Mutating a nanobody against a Sphingomonas DUF4440 protein

The target was a DUF4440 domain-containing protein from Sphingomonas, with this sequence: MSLALLLGALVALSPADTEQAKVLATIDAAFAGITARDSAAIAAQLRVTGTATVIMEKPDGTRTVRNVPLAAWAEASPGTEHYEERMIAPEVRVEGEMASVWGPYTFAIDGTVRHCGFQHFDLVREAGQWKIQNVTWSVRTAGCPPK

The starting nanobody, numbered sequentially rather than by an antibody scheme, was: DVQLVESGGGLVQAGGSLRLSCAASGFTISSSRMYWGRQAPGKGREWVSGIDYDKGTTAYASSVKGRFTISRDNAKNTLYLQMNNLKPEDTALYYCVKPEGDDDYHGVLAWEFAYWGQGTQVTVSS

Predicted structure:
Amino acid sequence: MSLALLLGALVALSPADTEQAKVLATIDAAFAGITARDSAAIAAQLRVTGTATVIMEKPDGTRTVRNVPLAAWAEASPGTEHYEERMIAPEVRVEGEMASVWGPYTFAIDGTVRHCGFQHFDLVREAGQWKIQNVTWSVRTAGCPPK
Amino acid sequence: DVQLVESGGGLVQAGGSLRLSCAASGFTISSSRMYWGRQAPGKGREWVSGIDYDKGTTAYASSVKGRFTISRDNAKNTLYLQMNNLKPEDTALYYCVKPEGDDDYHGVLAWEFAYWGQGTQVTVSS
């Protein structure tokens, strides 16, 4: 294909669009680590220090909140079931060396969504790489979208 | 009510063996993922081993793999940890752990939103 044809079809991504894609790639790599049950692969996407905060929403309306070191988010569970975590059309914001990702997510086990909620990631760019600084998410079992 | 009662801890010389038991009540052990965890003095909690639903897949921390074996007896509703070739660094309070609901990928729900027994002390002398 000639360069002229490619220029007619190519719209150069803005620097912000490129950084948004890199931010999402960090999150996707962490999710791939979850699927692989590879704690080291997940941890590679995280800053050394940070926070993981989970809100468990039970069907009876009770809510339990836990706050743990970010490293605990990287811990793999035992088993061989196929895990799949996925965000749905997340909102990404980037400014300089900081980023935020917000959106709904699903967690599937062997192709069946088992829980869902909303996730928020704080990210920092450090030495040219986006790393997760904090993750906050809710967990519910009712009203989850299908896979 | 979910109850988990660990037993079988004790003092043992390095190279020795112990078998831990966890008597479970309030749920059917074969319908839940089950874990063993431990906490050494002044350290955080460390997961040791897990067994998924049914008779299925087991997993081990690299520090215990090949030396420890998780198992369960569904008829007795009891979880076991066979510990062989014990080392001083295995000294810890050992806990039986049942996740509150279905396990989740983050480990946090399997760990922070779990029922824990009172623990059984294992002390390995050099």

All structures and outcomes here were computed, not measured, with each effect judged by comparing predicted interfaces.

The first variant put phenylalanine in place of Tyr105 in the nanobody's CDR3. The starting design, which served as the template, had no reliable placement on the target, so no contacts could be assigned. The variant came out behind in the prediction. It was equally unsettled, leaving the loss unexplained.

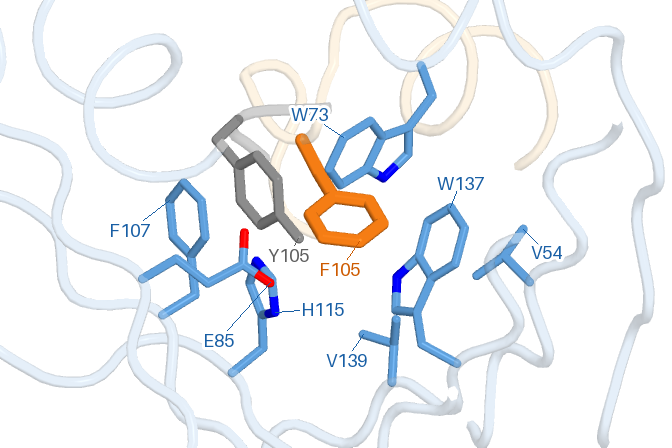
Phenylalanine in place of Tyr105 near target Trp73, Phe107 and His115, with the old side chain gray, the new one orange and target residues blue. Each close-up shows one of several predicted models, with close polar atoms joined by dashes; the text follows the consensus of the predictions, so the two can differ.

Next came three CDR3 mutations at positions without known partners: glutamine in place of Glu100, alanine in place of Asp104 and isoleucine in place of Leu109. Predicted affinity decreased. Two negative charges were gone, but no dependable pose emerged to explain the result.

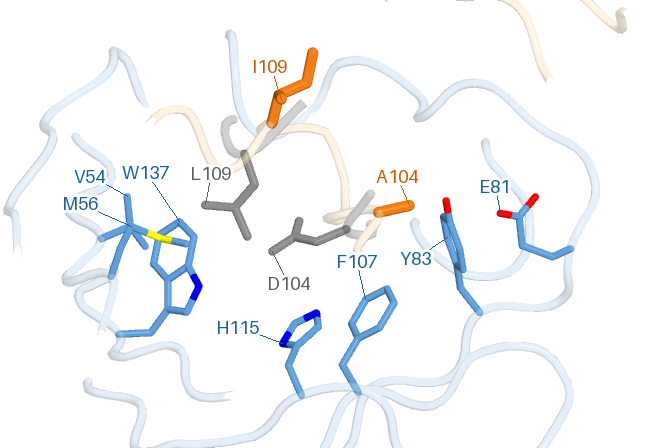
Ala104 and Ile109 near target Met56, Tyr83 and Trp137.

Isoleucine in place of Tyr105, phenylalanine in place of His106 and serine in place of Phe113 altered three ring-bearing residues of the same unplaced loop. This combination fell behind in the prediction, and its position on the target remained uncertain.

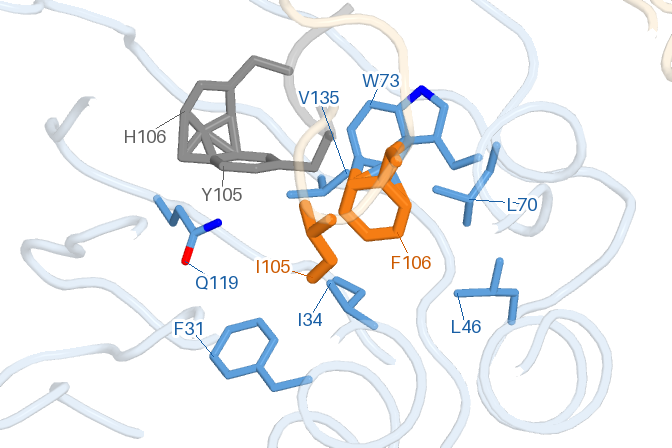
Ile105 and Phe106 near target Phe31, Ile34 and Trp73, with the template superimposed.

Glycine in place of Tyr35 in CDR1 was paired with leucine in place of His106, neither original residue having defined contacts. Predicted affinity again decreased, with no trustworthy interface to interpret.

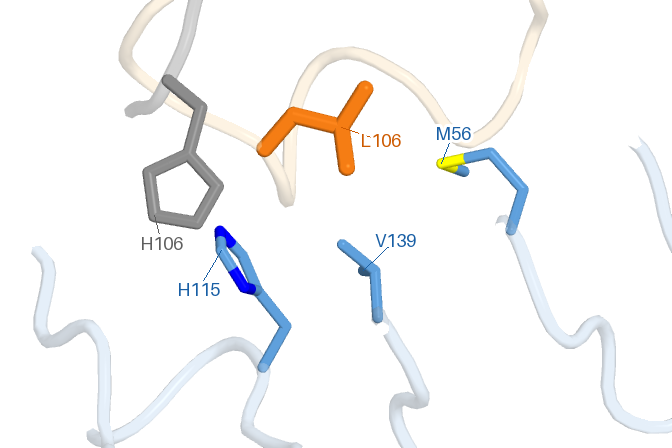
Leu106 near target Met56, His115 and Val139, with the template superimposed.

Another variant had lysine in place of Arg33 in CDR1, arginine in place of His106 and alanine in place of Gly107, all previously without assignable partners. It came out ahead in the prediction and became the template. A confident pose now appeared. Lys33 hydrogen-bonded to target Tyr83 and the Pro78 backbone, despite lying near the like-charged Arg37. Arg106 packed against target Ile34 and Phe107 and hydrogen-bonded to the Trp73 backbone, while Ala107 touched target Glu75 and made a backbone hydrogen bond to Ser77. Long side chains with polar tips can both pack and reach backbone oxygens, which may have anchored the nanobody, although no mutation could be credited alone.

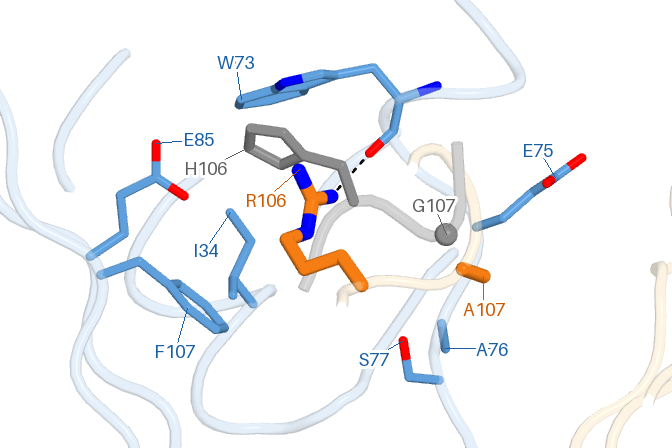
Arg106 and Ala107 near target Ile34, Trp73, Glu75, Ser77 and Phe107.

Glutamine in place of Tyr35 and lysine in place of Tyr53 in CDR2 changed residues that had, respectively, packed on target Pro78 and hydrogen-bonded to Glu81. Predicted affinity decreased. Gln35 found no lasting partner, and Lys53 only grazed Glu81 despite their opposite charges. Aromatic rings pack well on proline, so losing that pairing may have contributed.

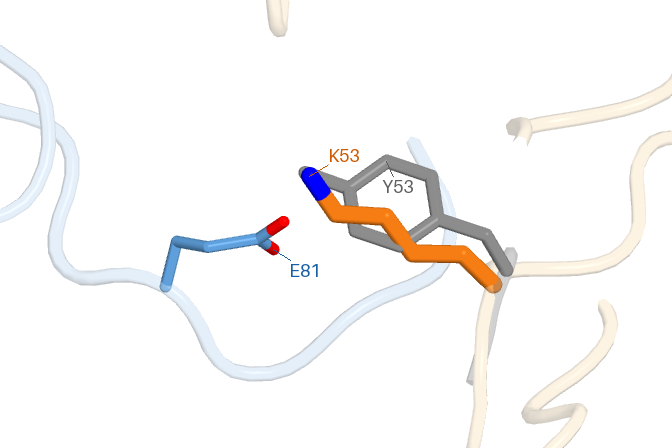
Lys53 near target Glu81.

Methionine in place of Asp52 accompanied histidine in place of Tyr53. The aspartate had rested on target Pro78 and Gly79 near the like-charged Glu81, the tyrosine's hydrogen-bond partner. The prediction put this variant behind. Met52 kept only Gly79, His53 scarcely reached Glu81, and the pose shifted. Arg106 gained a salt bridge to target Glu85, but Lys33 lost its bond to the Pro78 backbone. Relieving charge repulsion apparently did not offset the disturbed fit on this target loop.

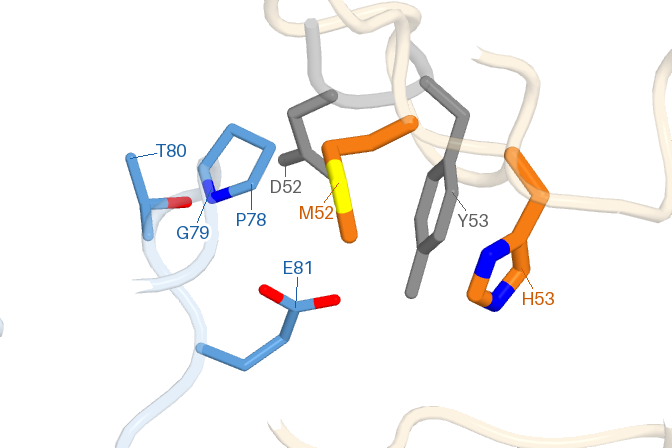
Met52 and His53 near target Pro78, Gly79 and Glu81.

Also in CDR2, isoleucine went in place of Gly50, which had brushed target Pro78, and valine in place of Ala59, which had packed on it. Predicted affinity went down. Ile50 now met Pro78 and Val59 met Gly79, but several neighboring contacts vanished, including that of framework Trp47 with target Glu75. The branched side chains probably crowded the target loop.

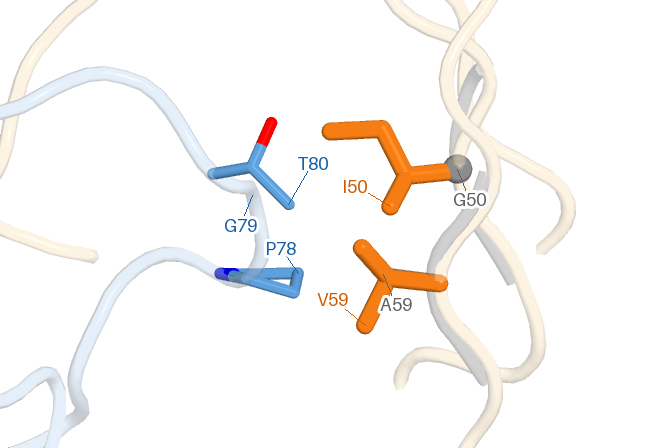
Ile50 and Val59 near target Pro78, Gly79 and Thr80, with the template superimposed.

Asparagine in place of Tyr105 was a single mutation of a residue that packed against His115 on a target strand. It came out behind in the prediction. Asn105 hydrogen-bonded to His115, but a small amide was presumably a poor substitute for the tyrosine's broad surface.

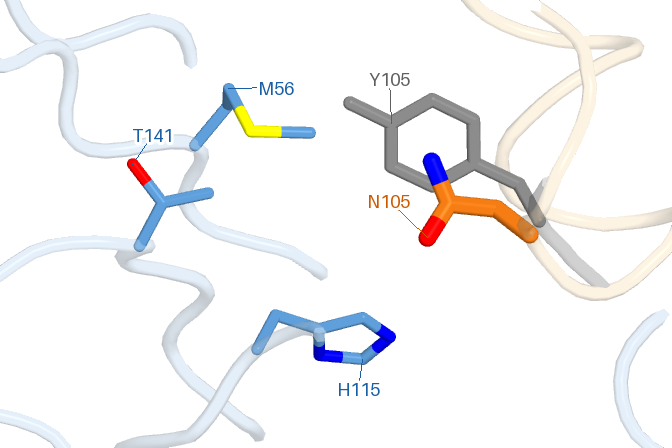
Asn105 near target Met56, His115 and Thr141.

Threonine in place of Ile51, a CDR2 residue at the fringe of target Pro78, was combined with glycine in place of Glu112, which lay against target Val68 from CDR3. Predicted affinity was essentially unchanged, and the template was kept. Thr51 stayed marginal and Gly112 had no steady partner. New contacts from Tyr105 to target Tyr83 and Ile109 may have balanced the losses.

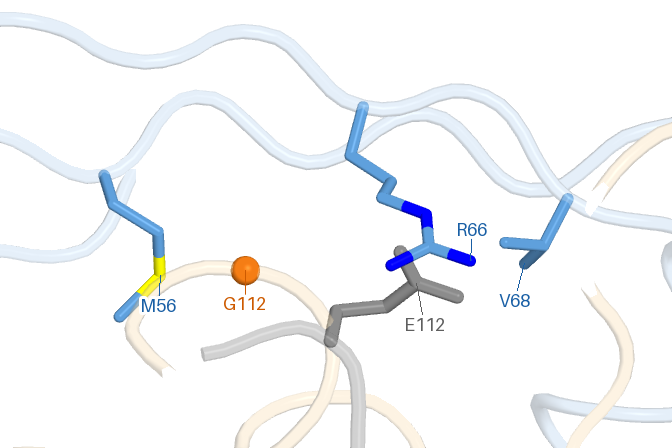
Gly112 near target Met56, Arg66 and Val68.

Serine in place of Lys55 in CDR2, tyrosine in place of Ala59 and tryptophan in place of Tyr105 altered a faint contact with target Thr80 and packing on Pro78 and His115, respectively. The variant came out far behind in the prediction. No reliable pose remained. Either enlarged side chain might have overfilled its site.

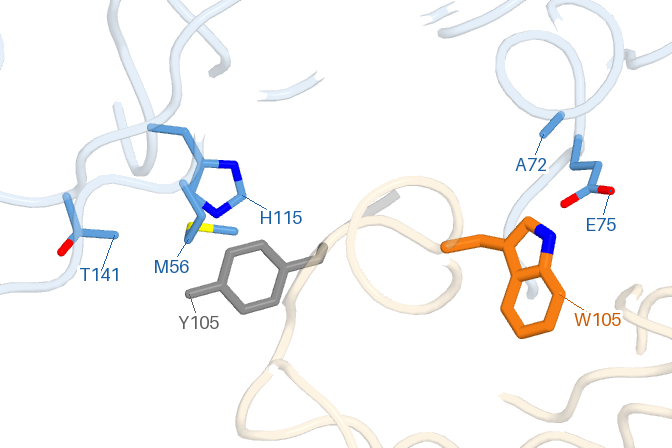
Trp105, superimposed on the template's pose, near target Met56, His115 and Thr141.

Arginine in place of Tyr105, the partner of target His115, was tried with alanine in place of Leu109, which packed on target Val54, Trp137 and Val139. Predicted affinity decreased sharply, and the pose became uncertain. A charge beside this largely nonpolar strand surface may have been costly, though its effect could not be separated from the alanine's.

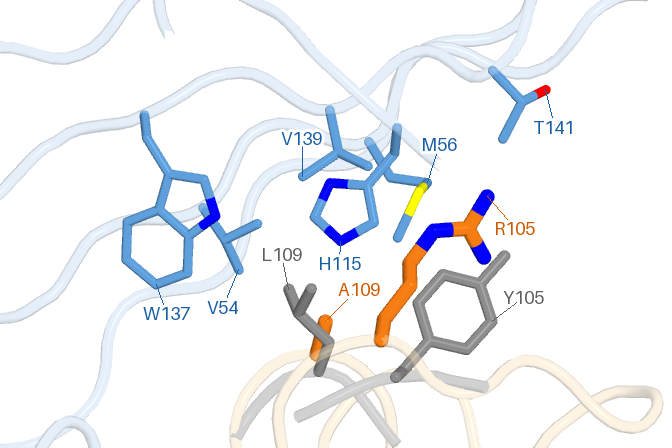
Arg105 and Ala109 near target Val54, His115, Trp137 and Val139.

Arginine in place of Tyr105 also appeared with serine in place of Asp103 and leucine in place of Phe113. Besides the tyrosine's contact with target His115, the aspartate had skimmed Thr141 and the phenylalanine had covered Met56 and Thr64. This variant too finished far behind in the prediction, without a settled pose. Suspicion fell on the shared arginine, although losing the phenylalanine ring could also have mattered.

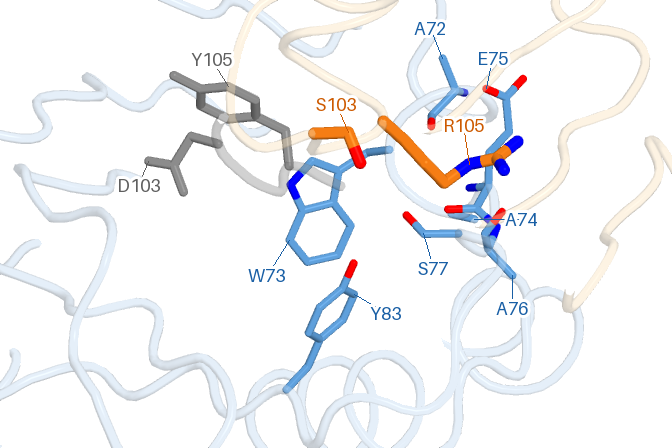
Arg105 and Ser103, superimposed on the template's pose, near target Trp73, Glu75 and Tyr83.

Asparagine in place of Asp103 and valine in place of Glu112 neutralized residues that had grazed target Thr141 and packed on Val68, respectively. Predicted affinity increased, and both mutations entered the template. Asn103 lightly touched target Glu81 and Ile109, while Val112 packed on Arg66. Asp104 left the like-charged Glu81 to rest against target Arg114, and Tyr53 lost its hydrogen bond to Glu81. Valine's fit against the nonpolar stem of Arg66, or the reduced negative charge, may have helped.

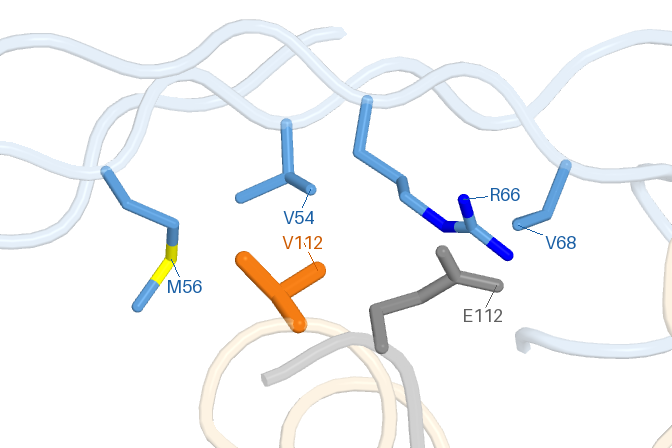
Val112 near target Val54, Met56, Arg66 and Val68.

Threonine in place of Leu109 shortened the side chain lying on target Val54, Trp137 and Val139. The variant came out ahead in the prediction and was carried forward. Thr109 made only slight contact with target Met56, Trp137 and Val139, but Tyr105 now packed on Val139. The smaller residue may have given the tyrosine room to settle.

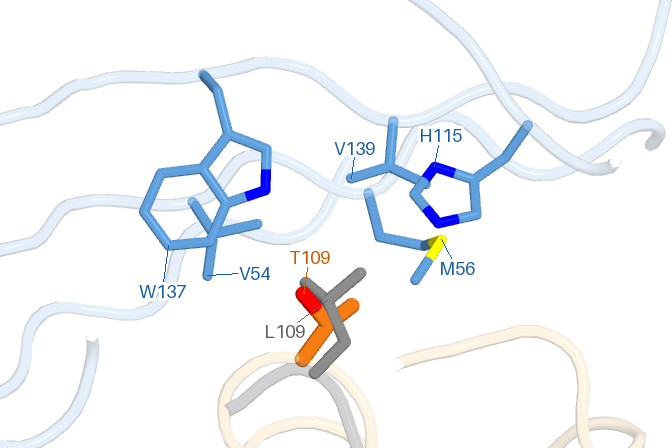
Thr109 near target Met56, Trp137 and Val139.

Valine in place of Ile51, still at the edge of target Pro78, was paired with lysine in place of Val112, which packed on target Arg66 and bonded to it through the backbone. Predicted affinity decreased greatly. Val51 lost steady contact, and Lys112 formed a salt bridge with target Glu75 in a shifted pose that broke the bridge from Glu100 to target Lys58. Repulsion from Arg66 and attraction to Glu75 plausibly displaced CDR3.

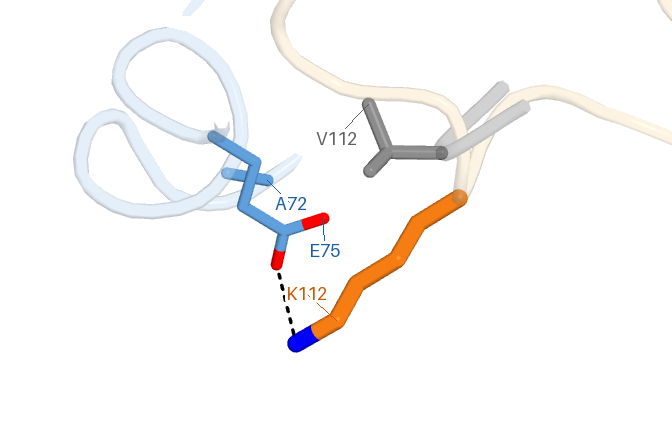
Lys112 near target Ala72 and Glu75, with the template superimposed.

Phenylalanine in place of Tyr105, histidine in place of Arg106 and isoleucine in place of Val112 were tested together. The tyrosine had touched target Met56, His115 and Val139; the arginine Ile34, Trp73, Tyr83 and Phe107; and the valine Arg66. The variant trailed in the prediction. Phe105 added target Thr141 and Ile112 added Val68, though without the backbone bond to Arg66. His106 lost Ile34 and Trp73, hydrogen bond included, so its shorter reach was one likely cause.

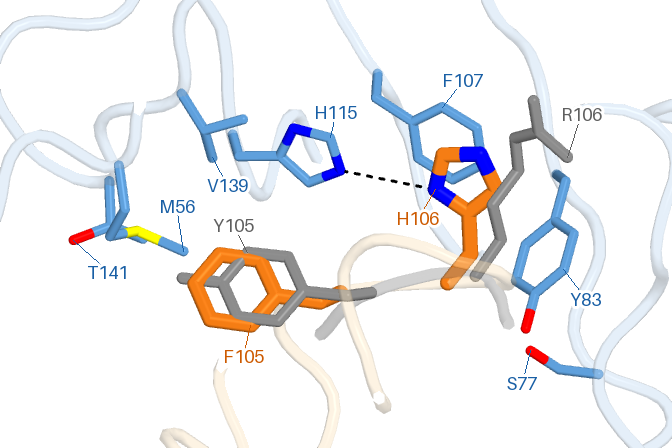
His106 and Phe105 near target Met56, Tyr83, Phe107 and His115.

Tyrosine in place of Ser32 in CDR1 and aspartate in place of Gly101 in CDR3 changed two residues with no stable target contact. Predicted affinity increased, making this the template. Neither new residue engaged the target, but Asp104 left target Arg114 to pack on and hydrogen-bond with Tyr83, despite nearing Glu81 again. The effect was presumably indirect, perhaps through loop shape.

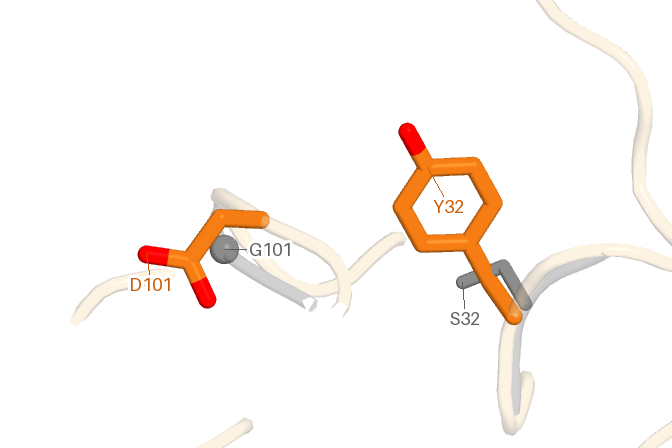
Tyr32 and Asp101, with no target residue close enough to draw.

That variant was the best overall, far ahead of the start in the prediction and with a confidently modelled interface. It carried Tyr32, Lys33, Asp101, Asn103, Arg106, Ala107, Thr109 and Val112, giving this sequence: DVQLVESGGGLVQAGGSLRLSCAASGFTISSYKMYWGRQAPGKGREWVSGIDYDKGTTAYASSVKGRFTISRDNAKNTLYLQMNNLKPEDTALYYCVKPEDDNDYRAVTAWVFAYWGQGTQVTVSS

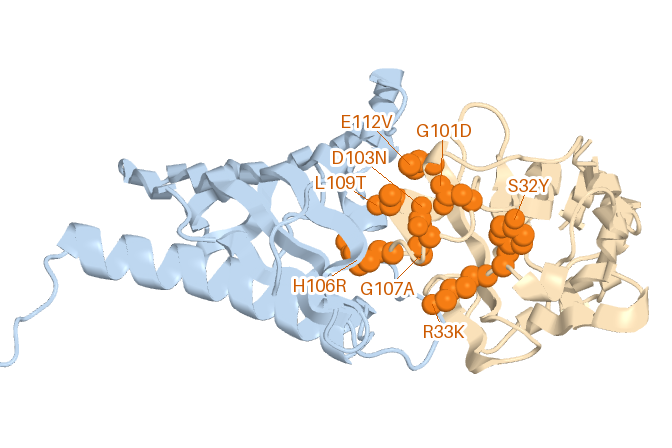
The final complex, with the target pale blue, the nanobody pale orange and side chains differing from the start as orange spheres.

Against this target, the predictions favored a CDR3 that combined broad packing with backbone hydrogen bonds. They favored tyrosine at 105 over target Met56, His115 and Val139, with a compact threonine at 109, and arginine at 106 reaching between target Ile34, Trp73, Tyr83 and Phe107. Ala107 and Val112 supplied backbone bonds to target Ser77 and Arg66. Val108, Trp111 and Phe113 covered nonpolar surface around target Trp73, Val68 and Met56, respectively, while Glu100 paired with target Lys58 and Asp104 with Tyr83. The target loop around Pro78 was best matched by lysine at 33, which also formed a salt bridge with Glu81, a tyrosine ring at 35 and small residues at 50 and 59.

Although most mutations were tested in combination, the predictions argued against added bulk beside Pro78, a shorter side chain at 106, positive charge at 105 or 112, and trading existing packing for a lone hydrogen bond or salt bridge.